# Shaping a nanobody against a Leptospira phage CI repressor

The target is a bacteriophage CI repressor protein from Leptospira, possibly a single domain of it: MNGDPKTDGISERLYALIAALGITQKEFAEKLGVSPAFINDVLKRGKSFSQETIVKLAFKFHVNINWFLTGTGSMFLPPPDEADKQTDEIRFVIRKLRERDGMFKFVQTIIKTTDSEWKKIQEMVRVLLGDD

The starting binder is a nanobody of 124 residues: QVQLQESGGGLVQAGGSLRLSCAASGRTSSLKQMGWFRQAPGKEREFVATVTWKYGVYVYADFVKGRFTLSRDNAKNMVYLQMNSLKPEDTAVYYCGASTRYLSRGEPLNMDYWGQGTQVTVSS

Folding the sequences together gives this model.
Amino acid sequence: MNGDPKTDGISERLYALIAALGITQKEFAEKLGVSPAFINDVLKRGKSFSQETIVKLAFKFHVNINWFLTGTGSMFLPPPDEADKQTDEIRFVIRKLRERDGMFKFVQTIIKTTDSEWKKIQEMVRVLLGDD
Amino acid sequence: QVQLQESGGGLVQAGGSLRLSCAASGRTSSLKQMGWFRQAPGKEREFVATVTWKYGVYVYADFVKGRFTLSRDNAKNMVYLQMNSLKPEDTAVYYCGASTRYLSRGEPLNMDYWGQGTQVTVSS
Repeated sequence: MNGDPKTDGISERLYALIAALGITQKEFAEKLGVSPAFINDVLKRGKSFSQETIVKLAFKFHVNINWFLTGTGSMFLPPPDEADKQTDEIRFVIRKLRERDGMFKFVQTIIKTTDSEWKKIQEMVRVLLGDD
Repeated sequence: QVQLQESGGGLVQAGGSLRLSCAASGRTSSLKQMGWFRQAPGKEREFVATVTWKYGVYVYADFVKGRFTLSRDNAKNMVYLQMNSLKPEDTAVYYCGASTRYLSRGEPLNMDYWGQGTQVTVSS
């Protein structure tokens, strides 16, 4: 059986992240301020982190949020000699997401969609914006 | 379906250095972690260092304290353990381990594949 695409990507990346941090799942949960049971639910049952918890990944563990959410880029923020450029890019993206009410939630929702759902969303946006 | 071959062990005086090598062969494309473990006589096998292969992230046991450095050669499917400032307490059989899964700190002995081990002996 093919796995649910929505959960396999983030679940696998979370397994990879915890392994790369070199800590236990319990220690990971404690540092994020969530229960170990919740981490297990994310890993095995497709639960999602809250917006607050996703922000904690970046600040507590220096995780590249774009990588965690999309699989794109490096797991952690780059070395200091590249950090200013990467940090500015992340800060710019976060600022743009916050400029519109509800945009951060919208992006979180879009990230969870299937490829089929994503194509439908793209078509709806194209029609709405009037590129005829 | 993966074979691991260690080399580089031996006898060395305290304060000396050794470089261990581990070559992975066979169906290596599924490997997600590789690393080194050690087992002294009468003790349980303990974690030394691992790399998360896809991401190139290295994790070390606390007792290493900068004395050992793990590195890799992606093209050759090799990991290396450079062991400096060796102490008699480092005397053990060193094992290369590899896994097709990502393992957290509490799972170090759940590696899918093990090498035969190489003896490291540090004389005082």

The site spans the target's helical residues Glu12, Tyr15, Ala16, Ala19, Ala20 and Trp67, and its loop residues Gly22, Ile23, Thr24, Met75 and Phe76. The nanobody, numbered sequentially along its chain, meets it with all three CDR loops. Lys32 in CDR1 forms a salt bridge with Glu12. Tyr55, Val57 and Val59 in CDR2 cover a largely nonpolar patch, while Tyr102, Ser104 and Arg105 in CDR3 follow the helix around Tyr15 into the next loop.

All structures and effects on binding here come from computation, so they are plausible estimates and not measurements. Each variant is built on and compared with the reference, the best design so far. Substitutions are always in the nanobody.

## 1. What do Tyr55→Asn and Tyr102→Pro do together?

Predicted affinity decreases sharply. In the reference, Tyr55 rests against the target's Ala16, Trp67 and Met75, and Tyr102 lies along Glu12, Tyr15, Ala16 and Ala19. The variant cannot be placed reliably on the target. Losing both broad aromatic surfaces is a likely cause, but their shares cannot be separated.

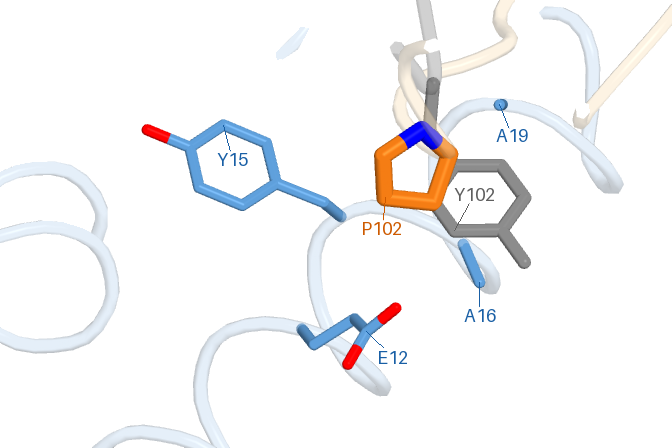
Tyr102→Pro, laid onto the reference pose near Glu12, Tyr15, Ala16 and Ala19, with the old side chain gray, the new one orange and target residues blue. Dashes in these pictures mark polar contacts in a single prediction; some don't hold up in repeat predictions, and the text doesn't count them.

## 2. How does Ser104→Asn fare in CDR3?

The variant is predicted to bind more tightly. Serine touches the target's Thr24, and asparagine keeps that contact while reaching Ile18. The slightly longer side chain probably fills a small gap. This variant becomes the reference.

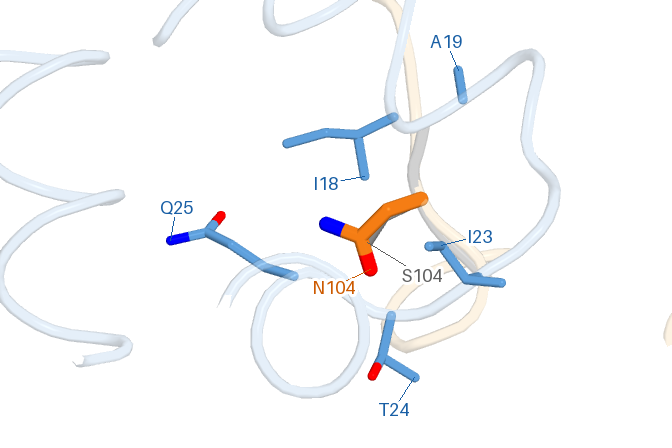
Ser104→Asn beside the target's Ile18 and Thr24.

## 3. What follows from Tyr55→Arg with Asn104→Ser?

Predicted affinity decreases greatly, and no dependable pose emerges. Position 104 reverts to the serine that fell short of the target's Ile18, while position 55 trades a ring for a flexible, charged chain. Arginine plausibly suits the nonpolar Ala16, Trp67 and Met75 poorly, though the reversion may contribute too.

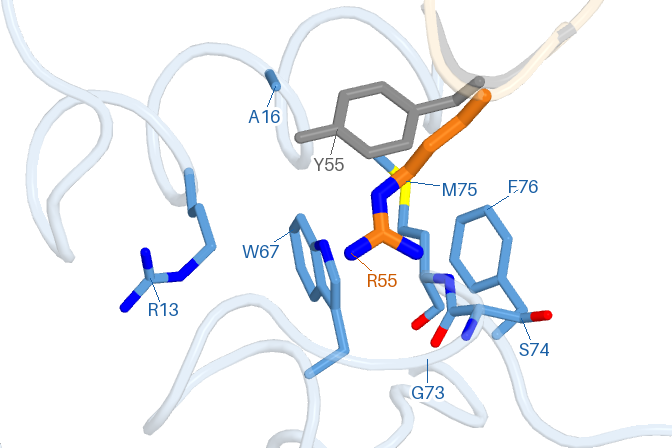
Tyr55→Arg, laid onto the reference pose near the target's Ala16, Trp67 and Met75.

## 4. What about Val59→Leu with Asn104→Ser?

This pair is predicted to bind much more weakly. Leu59 keeps valine's contacts with the target's Ala20 and Gly22 and adds Leu21, but Ser104 only grazes Ile18, Ile23, Thr24 and Gln25. The added nonpolar contact does not make up for losing asparagine, and leucine may carry a cost of its own.

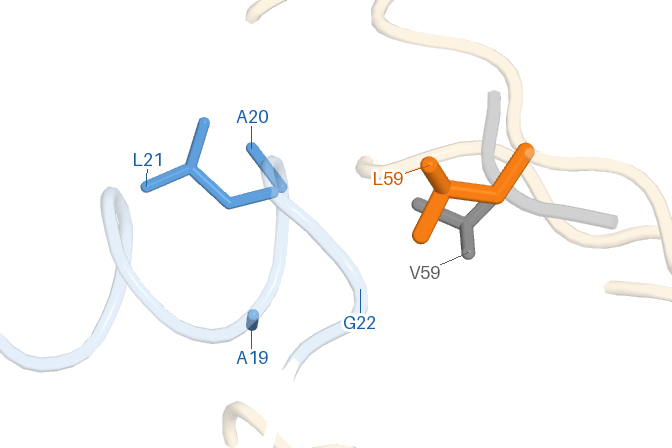
Val59→Leu next to the target's Ala20, Leu21 and Gly22.

## 5. What happens with Thr100→Asn and Arg101→Asn?

Predicted affinity decreases. Neither CDR3 position holds a lasting contact with the target before or after, so contacts do not explain the result. A change in loop shape or charge is possible.

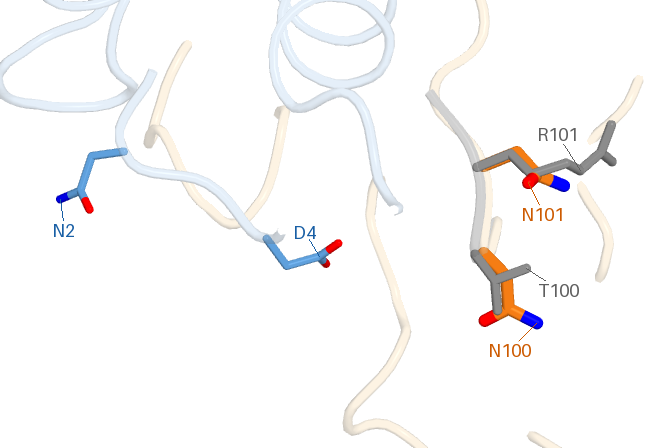
Thr100→Asn and Arg101→Asn, with the target's Asn2 and Asp4.

## 6. How does Val57→Arg affect binding?

The variant is predicted to bind more weakly. Arginine touches the same target residues as valine, Ala20 and Phe76. Neither offers a partner for its charge, so a compact hydrocarbon side chain is probably the better match.

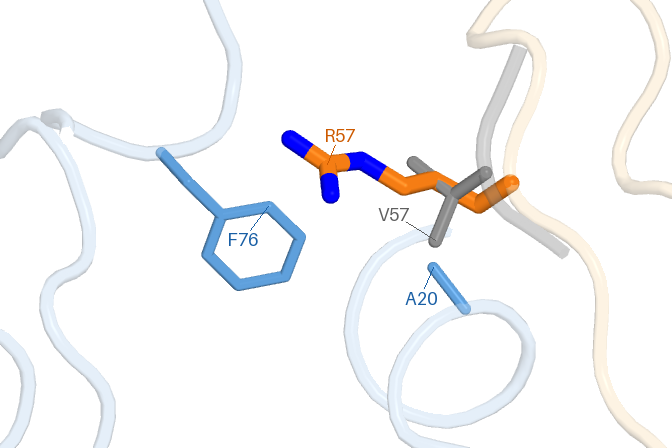
Val57→Arg beside the target's Ala20 and Phe76.

## 7. What does Asn104→His bring?

It brings a large decrease in predicted affinity. Asparagine touches the target's Ile18 and Thr24. Histidine leaves Thr24, lies against Tyr15, Ile18, Ala19 and Gln25, and hydrogen-bonds to Gln25 and the Tyr15 backbone. These richer contacts do not account for the loss; perhaps fitting the ring strains CDR3.

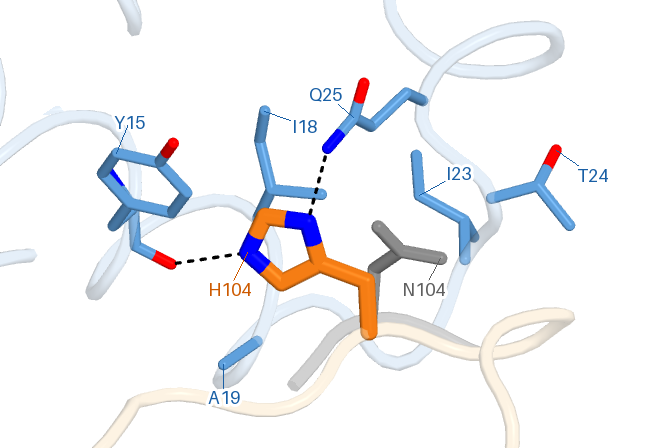
Asn104→His among the target's Tyr15, Ile18, Ala19, Thr24 and Gln25.

## 8. How do Arg101→Tyr and Tyr102→Gly combine?

The nanobody is predicted to bind far more weakly, and its position on the target becomes uncertain. Arg101 has no stable contact to lose, but glycine removes the ring covering the target's Glu12, Tyr15, Ala16 and Ala19 and may loosen the loop. A tyrosine one position earlier does not compensate, and either substitution could be responsible.

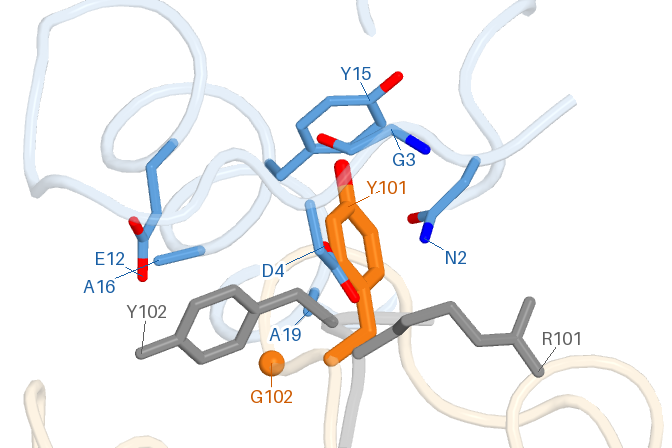
Arg101→Tyr and Tyr102→Gly, laid onto the reference pose near the target's Asp4, Glu12 and Tyr15.

## 9. Where does Asn104→Met lead?

Predicted affinity decreases steeply. Methionine keeps the target's Ile18, gives up Thr24 and extends to Tyr15, Gln25 and Leu43. As with histidine, a longer reach comes with a poorer prediction. With serine also trailing asparagine, this position seems to have a narrow size preference.

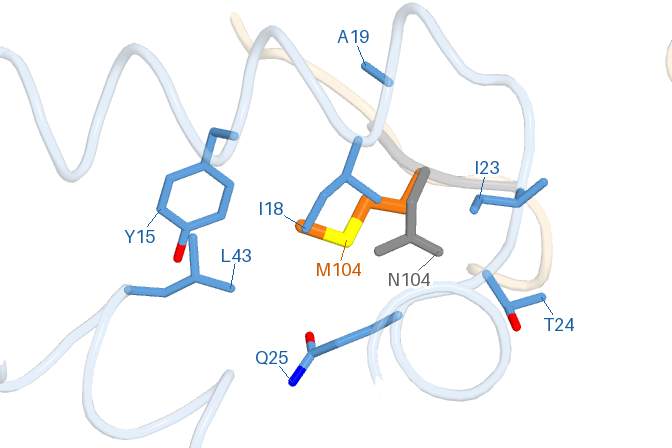
Asn104→Met with the target's Tyr15, Ile18, Gln25 and Leu43.

## 10. What does Arg101→Tyr do alone?

It is enough to make predicted affinity decrease substantially. Neither side chain engages the target persistently, so the contacts offer no explanation. Arginine might support the loop's shape or attract the target's acidic Asp4 from a distance, which would also fit variant 5.

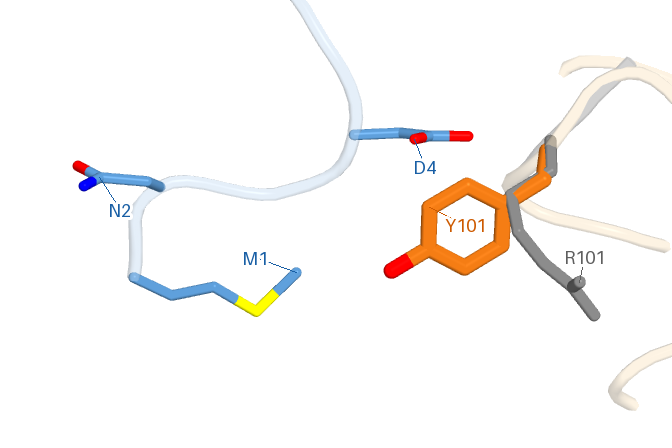
Arg101→Tyr with the target's Met1, Asn2 and Asp4.

## 11. What is the effect of Thr52→Ser in CDR2?

The variant is predicted to bind much more weakly. Threonine lightly brushes the target's Ala19 and Ala20, and serine brushes only Ala20. That is a small change for so large an effect, suggesting that threonine's branched shape may also help organize CDR2.

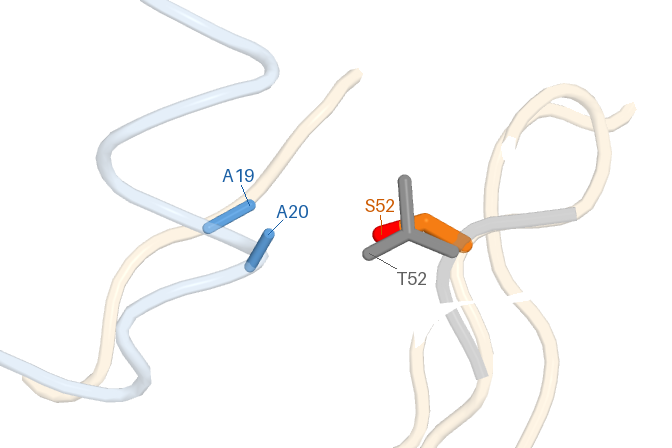
Thr52→Ser facing the target's Ala19 and Ala20.

## 12. How do Tyr55→Leu and Tyr102→His fare together?

There is a large decrease in predicted affinity, with no trustworthy pose. Leucine stays nonpolar and histidine keeps a ring, but both are smaller than tyrosine. They may cover too little of the target around Trp67 and Tyr15, respectively, though the pair does not show which matters more.

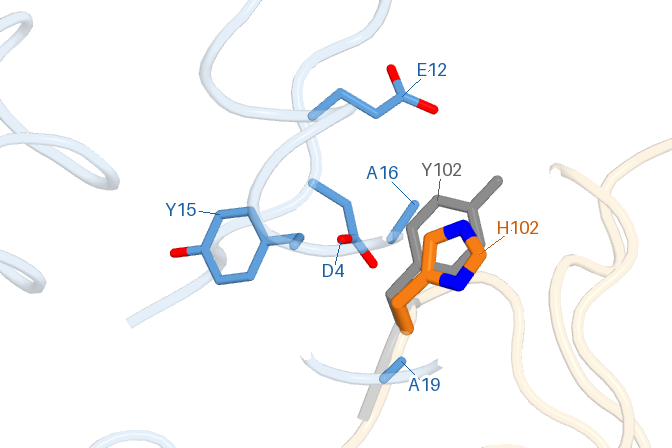
Tyr102→His, laid onto the reference pose near the target's Glu12, Tyr15, Ala16 and Ala19.

## 13. What comes of Val59→Asn with Thr100→Gly?

Predicted affinity is essentially unchanged. Asn59 exchanges valine's nonpolar contacts with the target's Ala20 and Gly22 for hydrogen bonds to the backbone of Ala19 and Ala20. Position 100 still has no regular partner. The exchange may be an even one, or the substitutions may offset each other. Neither is carried forward.

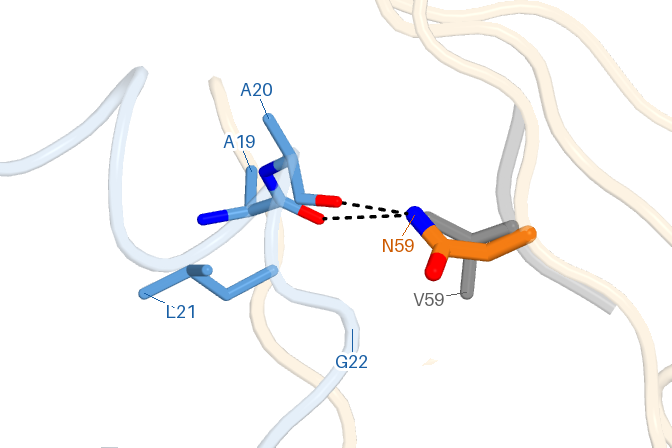
Val59→Asn beside the target's Ala19, Ala20 and Gly22.

## 14. What changes with Thr52→Met?

This variant is predicted to bind far more weakly. Methionine presses against the target's Ala16, Ala19 and Ala20, where threonine makes only light contact with the latter two. The binder's Val57 shifts from Ala20 and Phe76 to Met75, and Val59 loses Gly22. Tyr55 gains Arg13 and Asn104 hydrogen-bonds to the Ile23 backbone, but the long side chain appears to push CDR2 out of its favored seat.

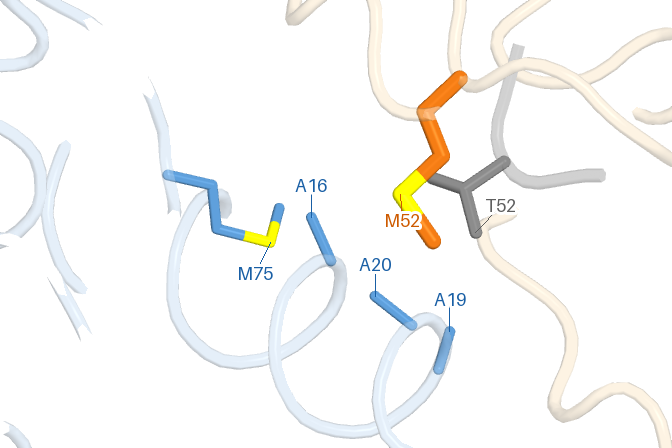
Thr52→Met with the target's Ala16, Ala19, Ala20 and Met75.

## 15. How does the nanobody respond to Tyr102→Arg?

Its predicted affinity decreases sharply, and it no longer settles into a credible pose. Arginine could in principle pair with the target's Glu12, but the binder's Lys32 already does so in the reference. This single substitution suggests that tyrosine's flat surface against Tyr15, Ala16 and Ala19 matters more than added charge.

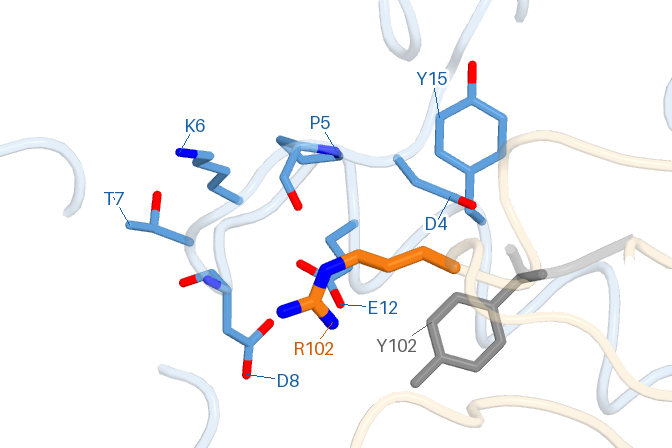
Tyr102→Arg, laid onto the reference pose near the target's Asp8, Glu12 and Tyr15.

## 16. What do Thr52→Ile and Trp53→Leu do together?

Predicted affinity increases. Ile52 sits firmly against the target's Ala19 and Ala20, which threonine only skims, while position 53 has no sustained contact in either form. Elsewhere, Val59 loses Gly22, Tyr102 loses Ala19 and Arg105 loses Thr24.

Isoleucine keeps the branching that serine and methionine lack, and replaces threonine's hydroxyl with hydrocarbon suited to alanines. That could explain the gain, but Leu53 may contribute. Both substitutions enter the new reference.

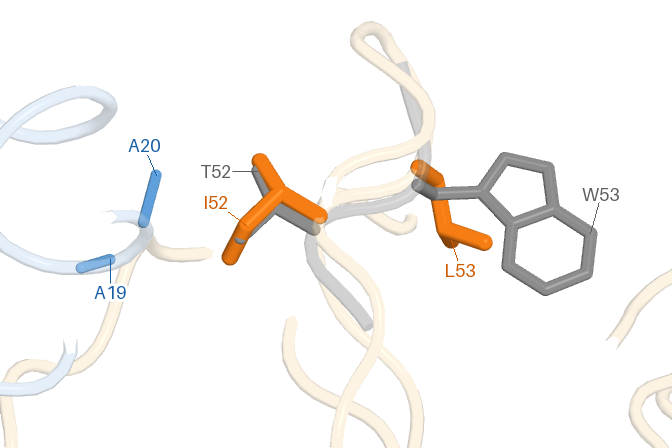
Thr52→Ile and Trp53→Leu, with the target's Ala19 and Ala20.

## 17. How does Arg105→Tyr play out?

The variant is predicted to bind more weakly. Arg105 lies along the target's Gly22 and Ile23, and its backbone hydrogen-bonds to that of Ile23. Tyrosine touches both, adds Ala19 and hydrogen-bonds to the Ala19 backbone, but the main-chain link disappears. The binder's Tyr102 regains Ala19 while Asn104 loses Ile18, so a shift of CDR3 probably costs more than the new contacts return.

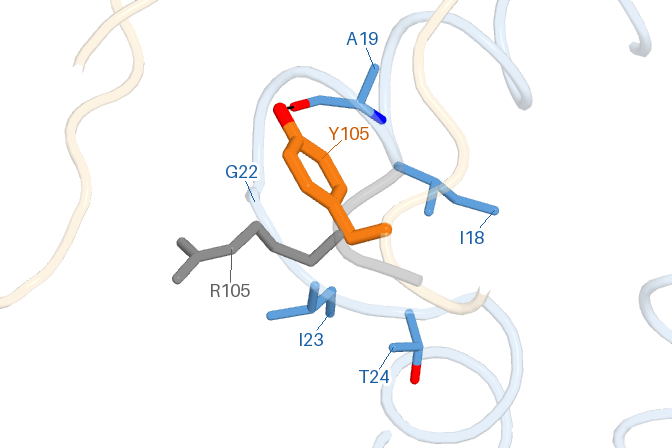
Arg105→Tyr near the target's Ala19, Gly22 and Ile23.

## 18. What does Tyr55→Leu do alone?

Predicted affinity decreases greatly, and the complex cannot be modelled with confidence. Tyrosine spans the target's Ala16, Trp67 and Met75. Since even nonpolar leucine cannot stand in for it, the ring's breadth and shape probably matter, consistent with the asparagine and arginine variants.

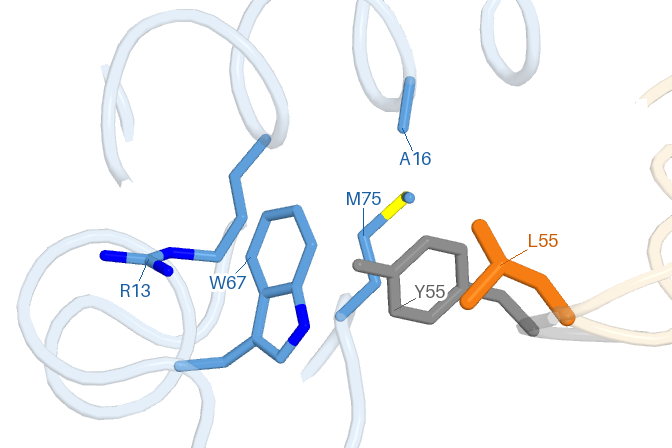
Tyr55→Leu, laid onto the reference pose near the target's Ala16, Trp67 and Met75.

## The final design

The best design overall is variant 16, carrying Thr52→Ile, Trp53→Leu and Ser104→Asn: QVQLQESGGGLVQAGGSLRLSCAASGRTSSLKQMGWFRQAPGKEREFVATVILKYGVYVYADFVKGRFTLSRDNAKNMVYLQMNSLKPEDTAVYYCGASTRYLNRGEPLNMDYWGQGTQVTVSS

It is predicted to bind much more tightly than the starting nanobody, and its interface is modelled with confidence.

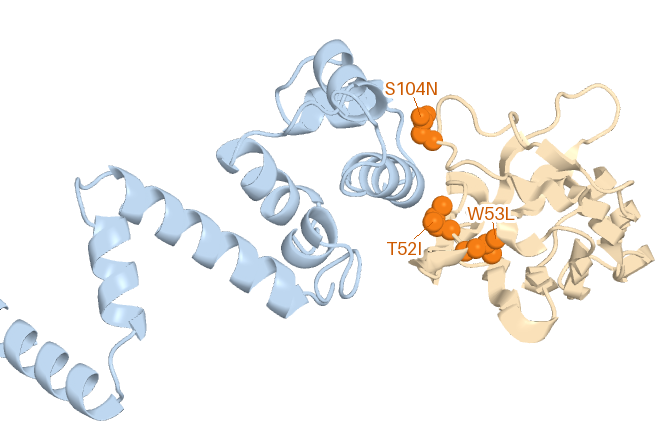
The final complex, with the target pale blue, the binder pale orange and the side chains that differ from the start as orange spheres.

## What this target wants from a binder

The predictions favor tyrosine at binder positions 55 and 102, the first against the target's Ala16, Trp67 and Met75, the second against Glu12, Tyr15 and Ala16. Every variant replacing either loses its reliable pose. Lys32 supplies a salt bridge to Glu12, though its importance is untested.

Over the target's Ala19, Ala20 and Phe76, compact branched side chains are favored: Ile52, introduced together with Leu53, and Val57. Position 59 keeps valine but may accept asparagine bonding to the target's backbone.

In CDR3, the predictions favor a modestly sized asparagine at 104 reaching the target's Ile18, and arginine at 105 with its main-chain bond to Ile23. Arg101 is also worth keeping despite having no steady contact.

The models argue against charge at 57, serine or methionine at 52, and bulkier residues at 104. Extra contacts often accompany weaker predicted binding here, so a new side chain is best judged by whether it also leaves its neighbors well seated.